Designing a minibinder against the chaperone FanE

An exposed β-strand poses a two-part chemical problem: its backbone offers hydrogen bonds that a partner must meet in register, while its side chains present a mixture of greasy and charged groups. The site considered here, on the chaperone protein FanE from Photobacterium, is built largely of strands. Every structure and outcome below comes from computation, with no affinity measured.

Target sequence: MEFKHILKIGLFILFYSNSALAALQLNATRYIVNEGDKSIEIKIENIADKTYAAQIWIENEDEKDKKVNFIPMPNFFKFNKGETQIVRILNTQKSPSIKNESLYWLNLQEIPPVDKSKKSRITLALKTRVKLIYRPKTLLDKRANAEKLLTIFKSNESIKITNPTPFYLAVVSVKLNGKEVKLNNDMKQQLGVFPPKSSVFIKNNDVTSISKFEFDAINDYGTVSHFQGKLGY

Starting 72-residue minibinder: DDDASKTTKTFIIRLKIGDKEIEIKITLINIDDYPIEVTITVPVPGYGEATVTVPITPGQEEVEVEIPLTEE

Here is the predicted structure of the unmutated complex.
């Protein structure tokens, strides 16, 4: 970025600053549907100073999959400032996974009020996308601290982190031998949505051997916890 | 930082509209490592309104978007 050039040209450029808070707030950063649950409830608060509408829909992880697995009710509503809407997510899966968790995306679209002057202001509308995770019943008592099973492997030119668990995990930082590893955006996305029985590869030229593998991960409650993983071959 | 394991994130979108630059600072609550889209509608003198959708991916703290004014 050329800030010096912008500052020179800035004598002729108007600069505006605006601040905004999200208008609608979910009560969690992820939602878990356990096998046996016919539905779950989510809560959405209008934290804006005016009436908003909202639209909710749920997408499958694979965009090509057109099955309807979950239905939000209501999927569209309006509510006044300070009000909370309860939305029920109905489980309509026909062939739910038996072995592993499956991932879906809950989308919340803000719909700001219509301004009849229609030429006055900057309008913002956020779409928020959070995880909706289906958990088979055989996994219910095995989720806690499953992150500790993550295993790191070092080969000559690459580092591999394997999730051997049937769970989706969300790793947000990695330390090797006490030193934080720099993660690019692609690696952050893969580690943040870390599928069951899968691996993520990290290029790292600076580490010759790994004696300690540590990481931070987000649990079912949206809390970041610290773990020490396993060393593999 | 504290027990805020709360997912408050501040995000900056810079819109360039001709010779003007608009900075929009957005604070997001309960957003963890997820993609977000921001739809922005701005008045553009001589052109009416422009609408832009800005994807925000994990790890981005600032995004710059140019809105073209030159037609013809």
């Amino acid at each position: 970025m050329e800030f010096k050039h912008i500052l020179k040209i800035g004598l002729f450029i108007l600069f505006y600053s605006n601040s905004a808070l999200a208008a609608l707030q979910l009560n969690a950063t992820r939602y878990i549907v356990n096998e046996g649950d016919k539905s779950i409830e989510i809560k959405i608060e209008n934290i804006a100073d005016k009436t908003y509408a909202a639209q909710i829909w749920i997408e499958n992880e694979d965009e090509k999959d057109k099955k309807v697995n979950f239905i939000p009710m209501p999927n569209f509503f309006k509510f006044n400032k300070g009000e909370t809407q309860i939305v029920r997510i109905l489980n309509t899966q026909k062939s739910p996974s038996i072995k592993n968790e499956s991932l879906y995306w809950l989308n919340l679209q803000e719909i700001p009020p219509v301004d009849k002057s229609k030429k006055s202001r900057i309008t913002l509308a956020l779409k928020t996308r959070v995880k909706l995770i289906y958990r088979p019943k055989t996994l219910l008592d095995k989720r806690a601290n499953a992150e500790k099973l993550l295993t790191i492997f070092k080969s000559n030119e690459s580092i591999k982190i394997t999730n051997p668990t049937p769970f989706y995990l969300a790793v947000v930082s990695v330390k090797l031998n006490g030193k934080e590893v720099k993660l690019n955006n692609d690696m952050k996305q893969q580690l943040g949505v870390f599928p069951p029985k899968s691996s993520v590869f990290i290029k790292n030229n600076d580490v010759t051997s790994i004696s300690k593998f540590e990481f931070d991960a987000i649990n079912d409650y949206g809390t970041v916890s610290h773990f020490q993983g396993k060393l593999g071959y | 930082d504290d027990d805020a394991s709360k997912t408050t994130k501040t995000f900056i979108i810079r819109l360039k509209i001709g010779d003007k630059e608009i900075e929009i600072k957005i604070t997001l609550i309960n957003i963890d490592d997820y993609p977000i889209e921001v739809t922005i509608t701005v008045p553009v003198p001589g052109y009416g309104e422009a609408t832009v959708t800005v994807p925000i991916t994990p790890g981005q703290e600032e995004v710059e978007v140019e809105i073209p004014l030159t037609e013809e």

In the starting model, the binder's second strand pairs with the target between Leu14 and Ala22, and its third strand pairs with target Thr123 to Lys127. The loop joining them lies against target Thr29. Each round mutates the running best, so a mutated residue always belongs to the binder.

Round 1 changes Ile40 to Leu in the third strand, where isoleucine rests against target Leu124. The variant underperforms in silico and cannot be placed reliably on the target. Since the two side chains are equal in size, shape may matter here.

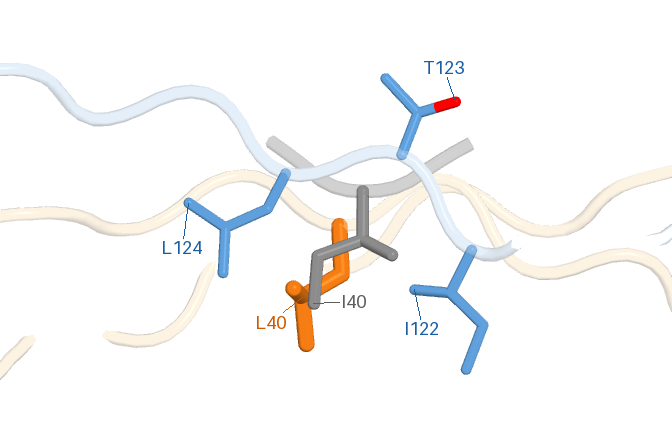
Ile40 to Leu beside target Ile122, Thr123 and Leu124, with the old side chain gray, the new one orange and target residues blue. Dashes in these pictures mark polar contacts in a single prediction; a bond that most other predictions lack is treated as absent in the text.

Round 2 combines Ile22 to Tyr, Glu23 to Val and Thr39 to Glu. Ile22 touches target Tyr16 and Ile122, Glu23 lies against target Phe15 and pairs with the backbone of Tyr16 and Asn18, and Thr39 pairs with target Ala125. Predicted binding is worse. No dependable pose emerges, and none of the three mutations can be singled out.

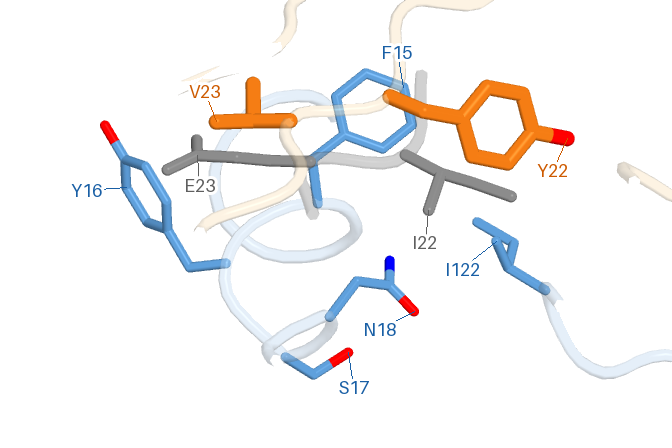
Glu23 to Val and Ile22 to Tyr, with target Phe15, Tyr16, Asn18 and Ile122.

Round 3 tries Glu23 to Thr, Lys25 to Met and Thr39 to Tyr. All three original residues make backbone hydrogen bonds, Lys25 with target Asn18 and Ala20. This combination underperforms in silico, and its placement is uncertain. Side chains may influence pairing indirectly, but the cause is unresolved.

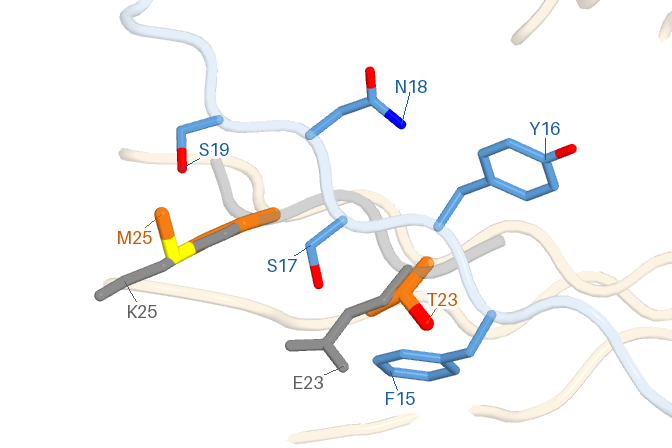
Glu23 to Thr and Lys25 to Met, laid onto the earlier pose beside target Phe15 through Ser19.

Round 4 changes Ile24 to Tyr, at a second-strand position that contacts target Leu124. The variant is predicted to bind worse. It has no trustworthy pose, perhaps because a large ring with a hydroxyl fits poorly where a compact hydrocarbon sat.

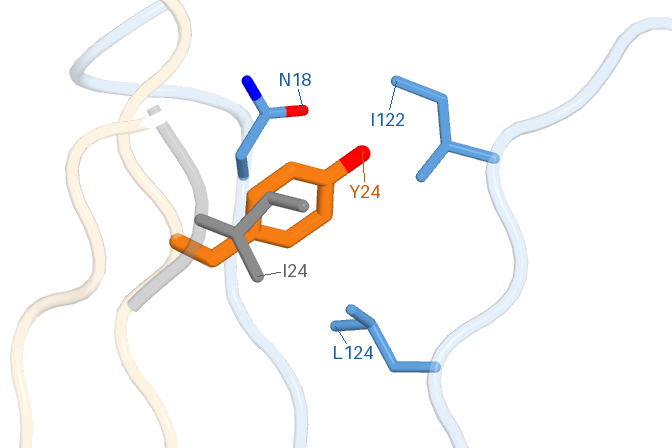
Ile24 to Tyr near target Asn18, Ile122 and Leu124.

Round 5 mutates Ile40 to Thr, again opposite target Leu124. It underperforms in silico, with no clear binding arrangement. Threonine keeps isoleucine's branching near the backbone but is smaller and polar, whereas leucine keeps the greasiness and moves the branch. Together they suggest that the starting design benefits from both properties.

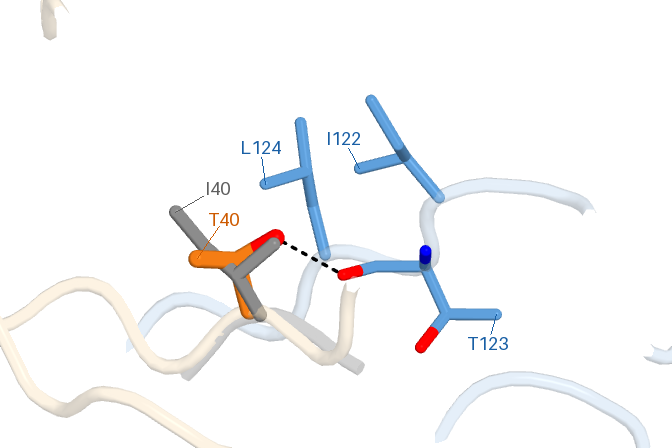
Ile40 to Thr beside target Ile122, Thr123 and Leu124.

Round 6 changes Glu49 to Val in the fourth strand, where glutamate only grazes target Lys119. Predicted binding is about the same, and the mutation is not kept. Valine makes no consistent target contact, so the position appears peripheral.

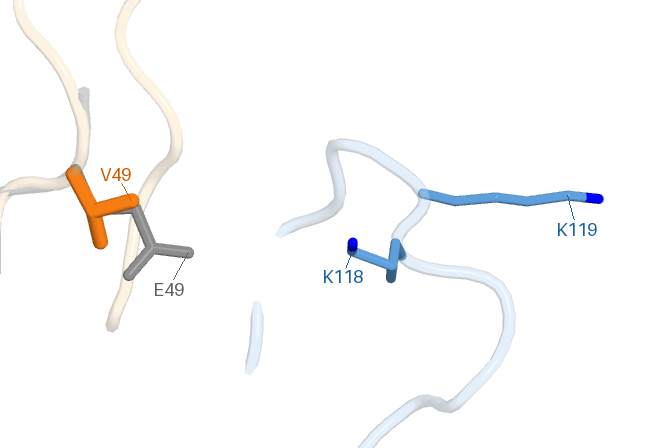
Glu49 to Val near target Lys118 and Lys119.

Round 7 moves to the connecting loop with Asn30 to Asp. The asparagine hydrogen-bonds to the backbone of target Leu26 and leans on target Thr29. The variant is predicted to bind worse, and its pose is unreliable. Aspartate has nearly the same shape but cannot donate a side-chain hydrogen bond, which may explain the loss.

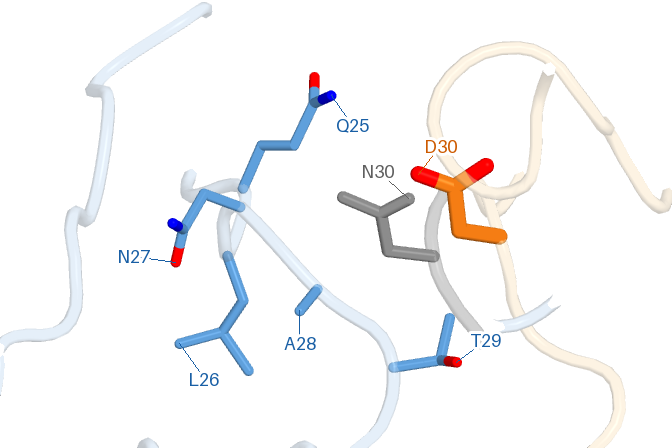
Asn30 to Asp with target Gln25 through Thr29.

Round 8 tests the same contacts with Asn30 to Tyr. This one underperforms by a wide margin in silico. No credible pose remains, plausibly because tyrosine both gives up the short amide's hydrogen bond and crowds the loop.

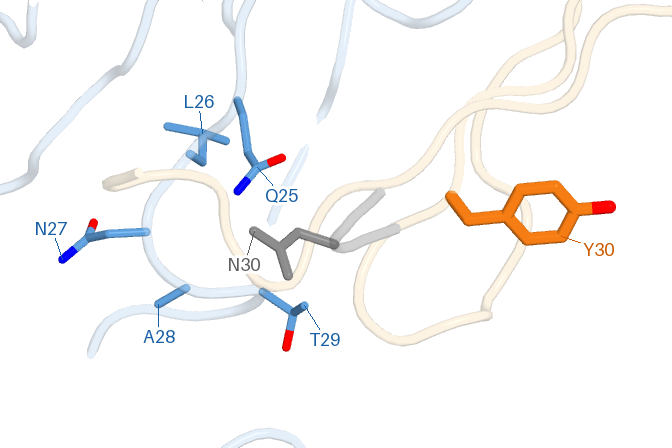
Asn30 to Tyr, laid onto the earlier pose beside target Gln25 through Thr29.

Round 9 joins Asn30 to Asp with two other loop mutations, Asp19 to Glu and Thr57 to Val. Asp19 brushes target Leu14, and Thr57 brushes target Asn185 and Gln189. Binding is predicted to be worse, again without a dependable pose. Asn30 to Asp could account for this alone, and its companions do not rescue it.

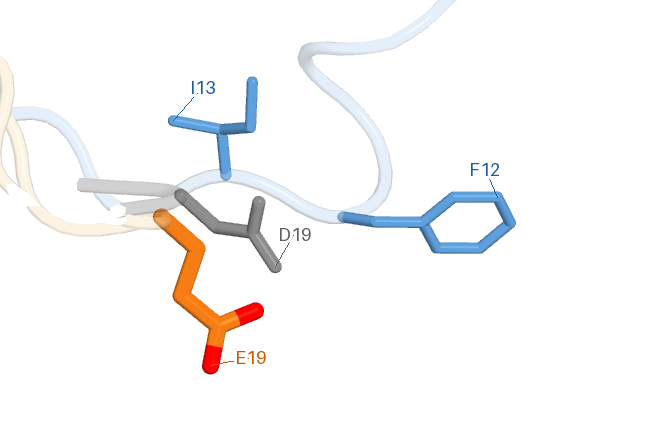
Asp19 to Glu, laid onto the earlier pose near target Phe12 and Ile13.

Round 10, still working from the starting design, changes Pro35 to Glu early in the third strand, where proline sits against target Arg129. The variant greatly outperforms the start in silico and becomes the running best. Glu35 touches target Trp105 and Arg129, and forms both a backbone hydrogen bond and a salt bridge with that arginine. Proline lacks a backbone NH, so replacing it probably extends the strand pairing while adding a complementary charge. Nearby, binder Asp33 now touches and hydrogen-bonds to target Thr29, while binder Tyr34 leaves Arg129 and gains a hydrogen bond to the backbone of target Ala28.

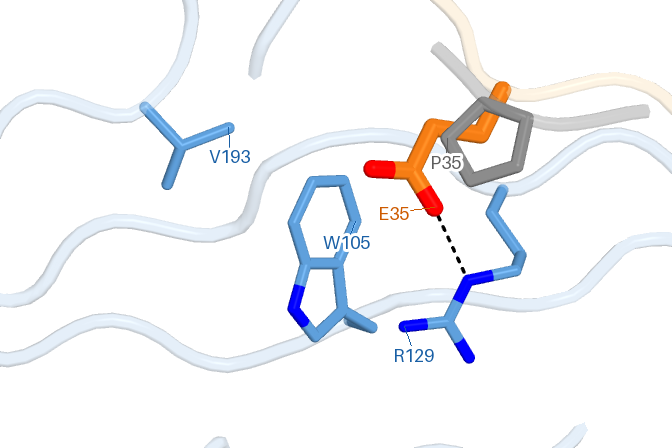
Pro35 to Glu with target Trp105, Arg129 and Val193.

Round 11 combines Ala4 to Ile, Pro43 to Val and Thr57 to Asp. Ala4, in a loop, has no steady partner, third-strand Pro43 lies against target Ser120, Arg121 and Ile122, and Thr57 now rests on target Asn185. The result is predicted to bind better, and all three mutations enter the running best. Ile4 reaches target Ala28, Val43 contacts target Arg121 and pairs with its backbone, and Asp57 hydrogen-bonds to Asn185. The pose shifts, bringing binder Leu15, Val38 and Pro45 against target Ile122, Leu124 and Lys119, respectively, while binder Ile36 leaves target Leu126 and binder Ile40 leaves Leu124. Freeing another backbone NH is an attractive explanation, but no variant isolates it.

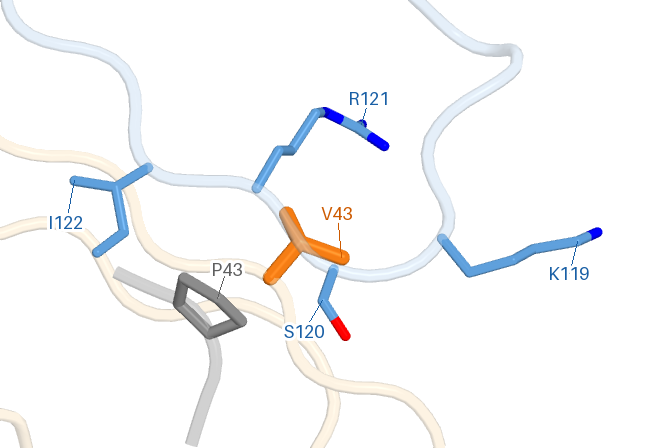
Pro43 to Val alongside target Lys119 through Ile122.

Round 12 changes Asp33 to His. This loop aspartate hydrogen-bonds to target Thr29, touches target Ile218 and forms salt bridges with target Arg30 and Lys131. The variant underperforms the running best in silico. Histidine merely grazes target Arg129, and although binder Ile40 regains target Leu124, that apparently cannot replace the polar network.

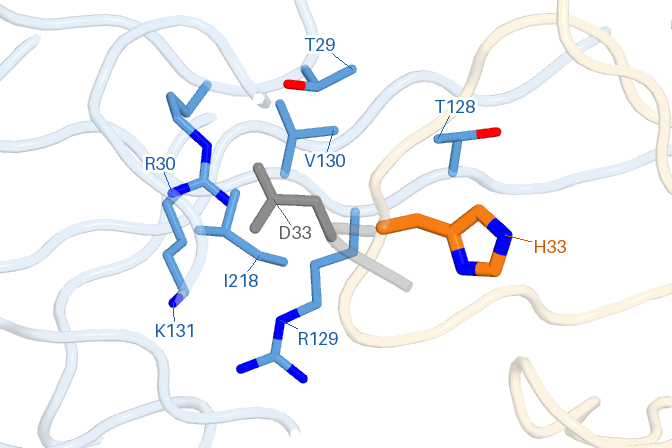
Asp33 to His among target Thr29, Arg30, Arg129, Lys131 and Ile218.

Round 13 makes Ile4 to Ala, Asp33 to Gly and Thr41 to Asn. Besides the aspartate's network, these involve Ile4's contact with target Ala28 and Thr41's backbone pairing with target Thr123. Predicted binding worsens. Asn41 keeps the pairing, but Ala4 loses its contact and Gly33 only skims the target. Binder Asn30 and Glu35 also lose packing against target Thr29 and Arg129, respectively. The missing carboxylate is a likely contributor, though the effects cannot be separated.

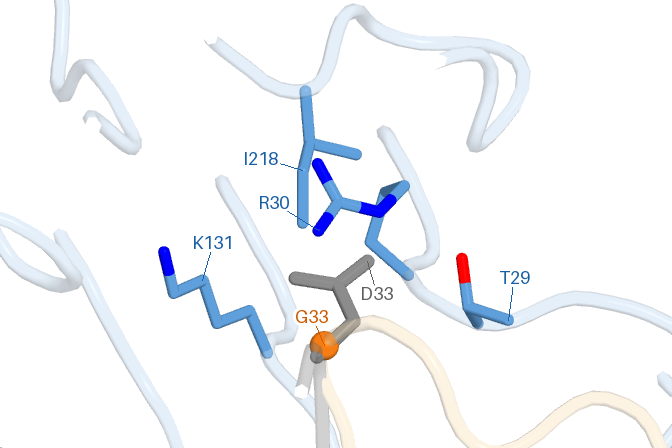
Asp33 to Gly with target Thr29, Arg30, Lys131 and Ile218.

Round 14 replaces the same salt-bridging residue, Asp33 to Pro. The design is predicted to bind worse. In a shifted pose, binder Pro33 and Ile31 meet target Thr128, and binder Ile26 and Leu28 meet target Leu126 and Ala22, while binder Ile4, Asn30 and Tyr34 each lose a contact. The new packing seems a poor exchange for the charge pairs.

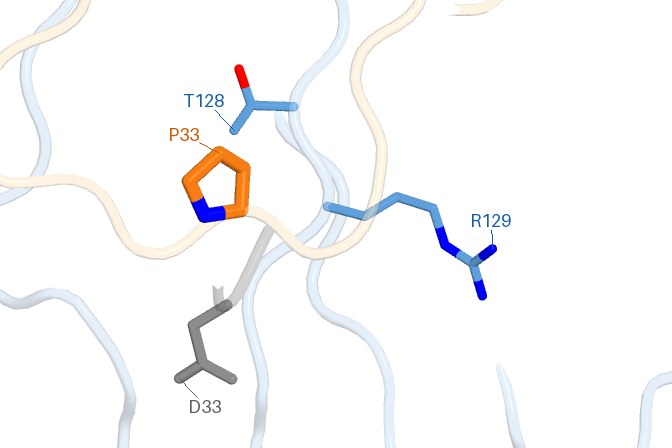
Asp33 to Pro near target Thr128 and Arg129, with the old binder laid onto the new pose.

Round 15 combines Ser5 to Thr, Lys25 to Leu and Asp33 to Asn. Ser5, in a loop, lightly touches target Thr29 and Tyr221 through Thr223, Lys25 pairs with target Ala20, and Asp33 holds its salt bridges. The combination underperforms in silico. Thr5 stays marginal, Leu25 loses the pairing, and Asn33 retains only packing against Thr29. That even a similarly shaped amide loses the network points to charge, although the other mutations may contribute.

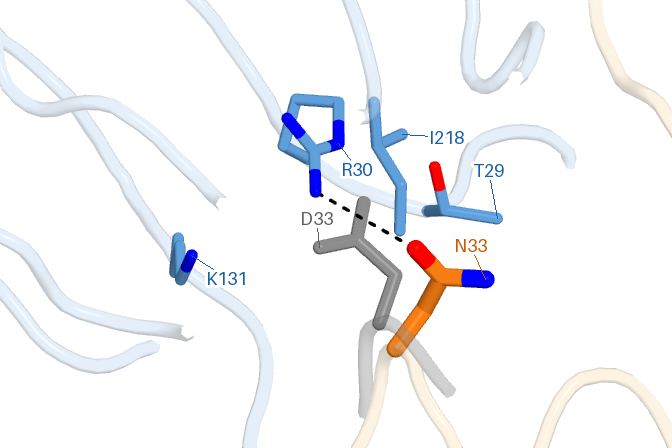
Asp33 to Asn with target Thr29, Arg30, Lys131 and Ile218.

Round 16 changes Lys25 to Pro, where the second strand pairs with target Ala20. Predicted binding is essentially unchanged, and the running best stands. Proline loses that hydrogen bond, but binder Lys20 and Ile24 gain contacts with target Ile9 and Ile122, respectively, which may compensate.

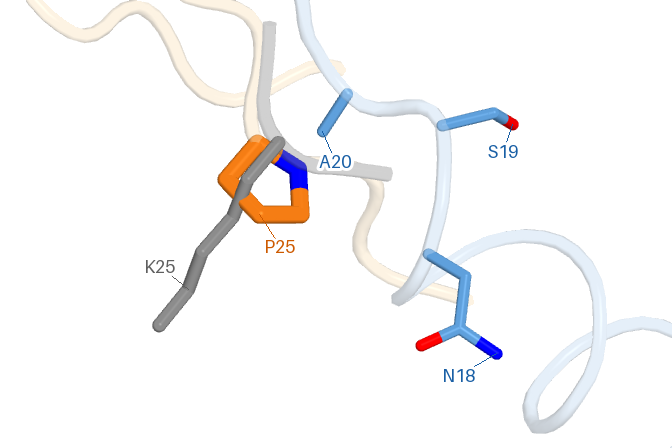
Lys25 to Pro beside target Asn18, Ser19 and Ala20.

Round 17 changes Val44 to Ala, at a third-strand position that just reaches target Ser120. The two designs perform about equally in silico, so valine stays. Alanine skims target Ile13, Lys119 and Ser120, and binder Val42 loses its contact with target Ile122, apparently at little cost.

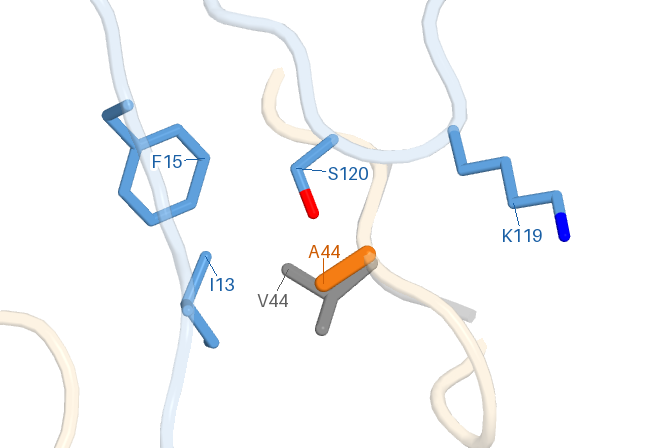
Val44 to Ala near target Ile13, Phe15, Lys119 and Ser120.

The overall best is the round 11 design, carrying Ala4 to Ile, Pro35 to Glu, Pro43 to Val and Thr57 to Asp. It is predicted to bind far better than the start, with a confidently modelled interface.

Final sequence: DDDISKTTKTFIIRLKIGDKEIEIKITLINIDDYEIEVTITVVVPGYGEATVTVPIDPGQEEVEVEIPLTEE

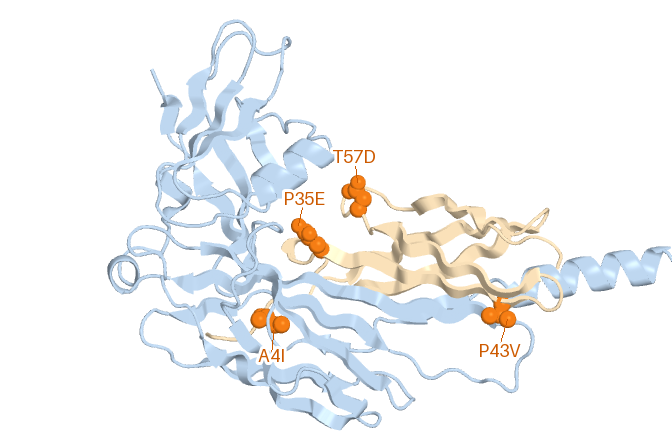
The whole final complex, with the target pale blue, the binder pale orange and side chains that differ from the start as orange spheres.

The predictions favor a binder whose third strand pairs along target Arg121 to Arg129, through binder positions 35, 37, 39, 41 and 43. They favor residues with a free backbone NH at both ends, most clearly glutamate at 35, although proline is tolerated at 25 on the second strand. Acidic side chains suit the target's basic patch: binder Asp33 meets Arg30 and Lys131, binder Glu35 meets Arg129, and binder Glu37 meets Lys127.

Around target Ile122, Leu124 and Leu126, the models favor branched hydrocarbons such as binder Ile22, Ile24 and Val38, with isoleucine also preferred at 40 in the starting pose. In the binder's loop they favor keeping Asn30, with Tyr34 packed against the target nearby, while positions 44 and 49 appear more forgiving. The changes to avoid, by these predictions, are tyrosine at 24, an acid or a bulky ring at 30, and loss of the carboxylate at 33.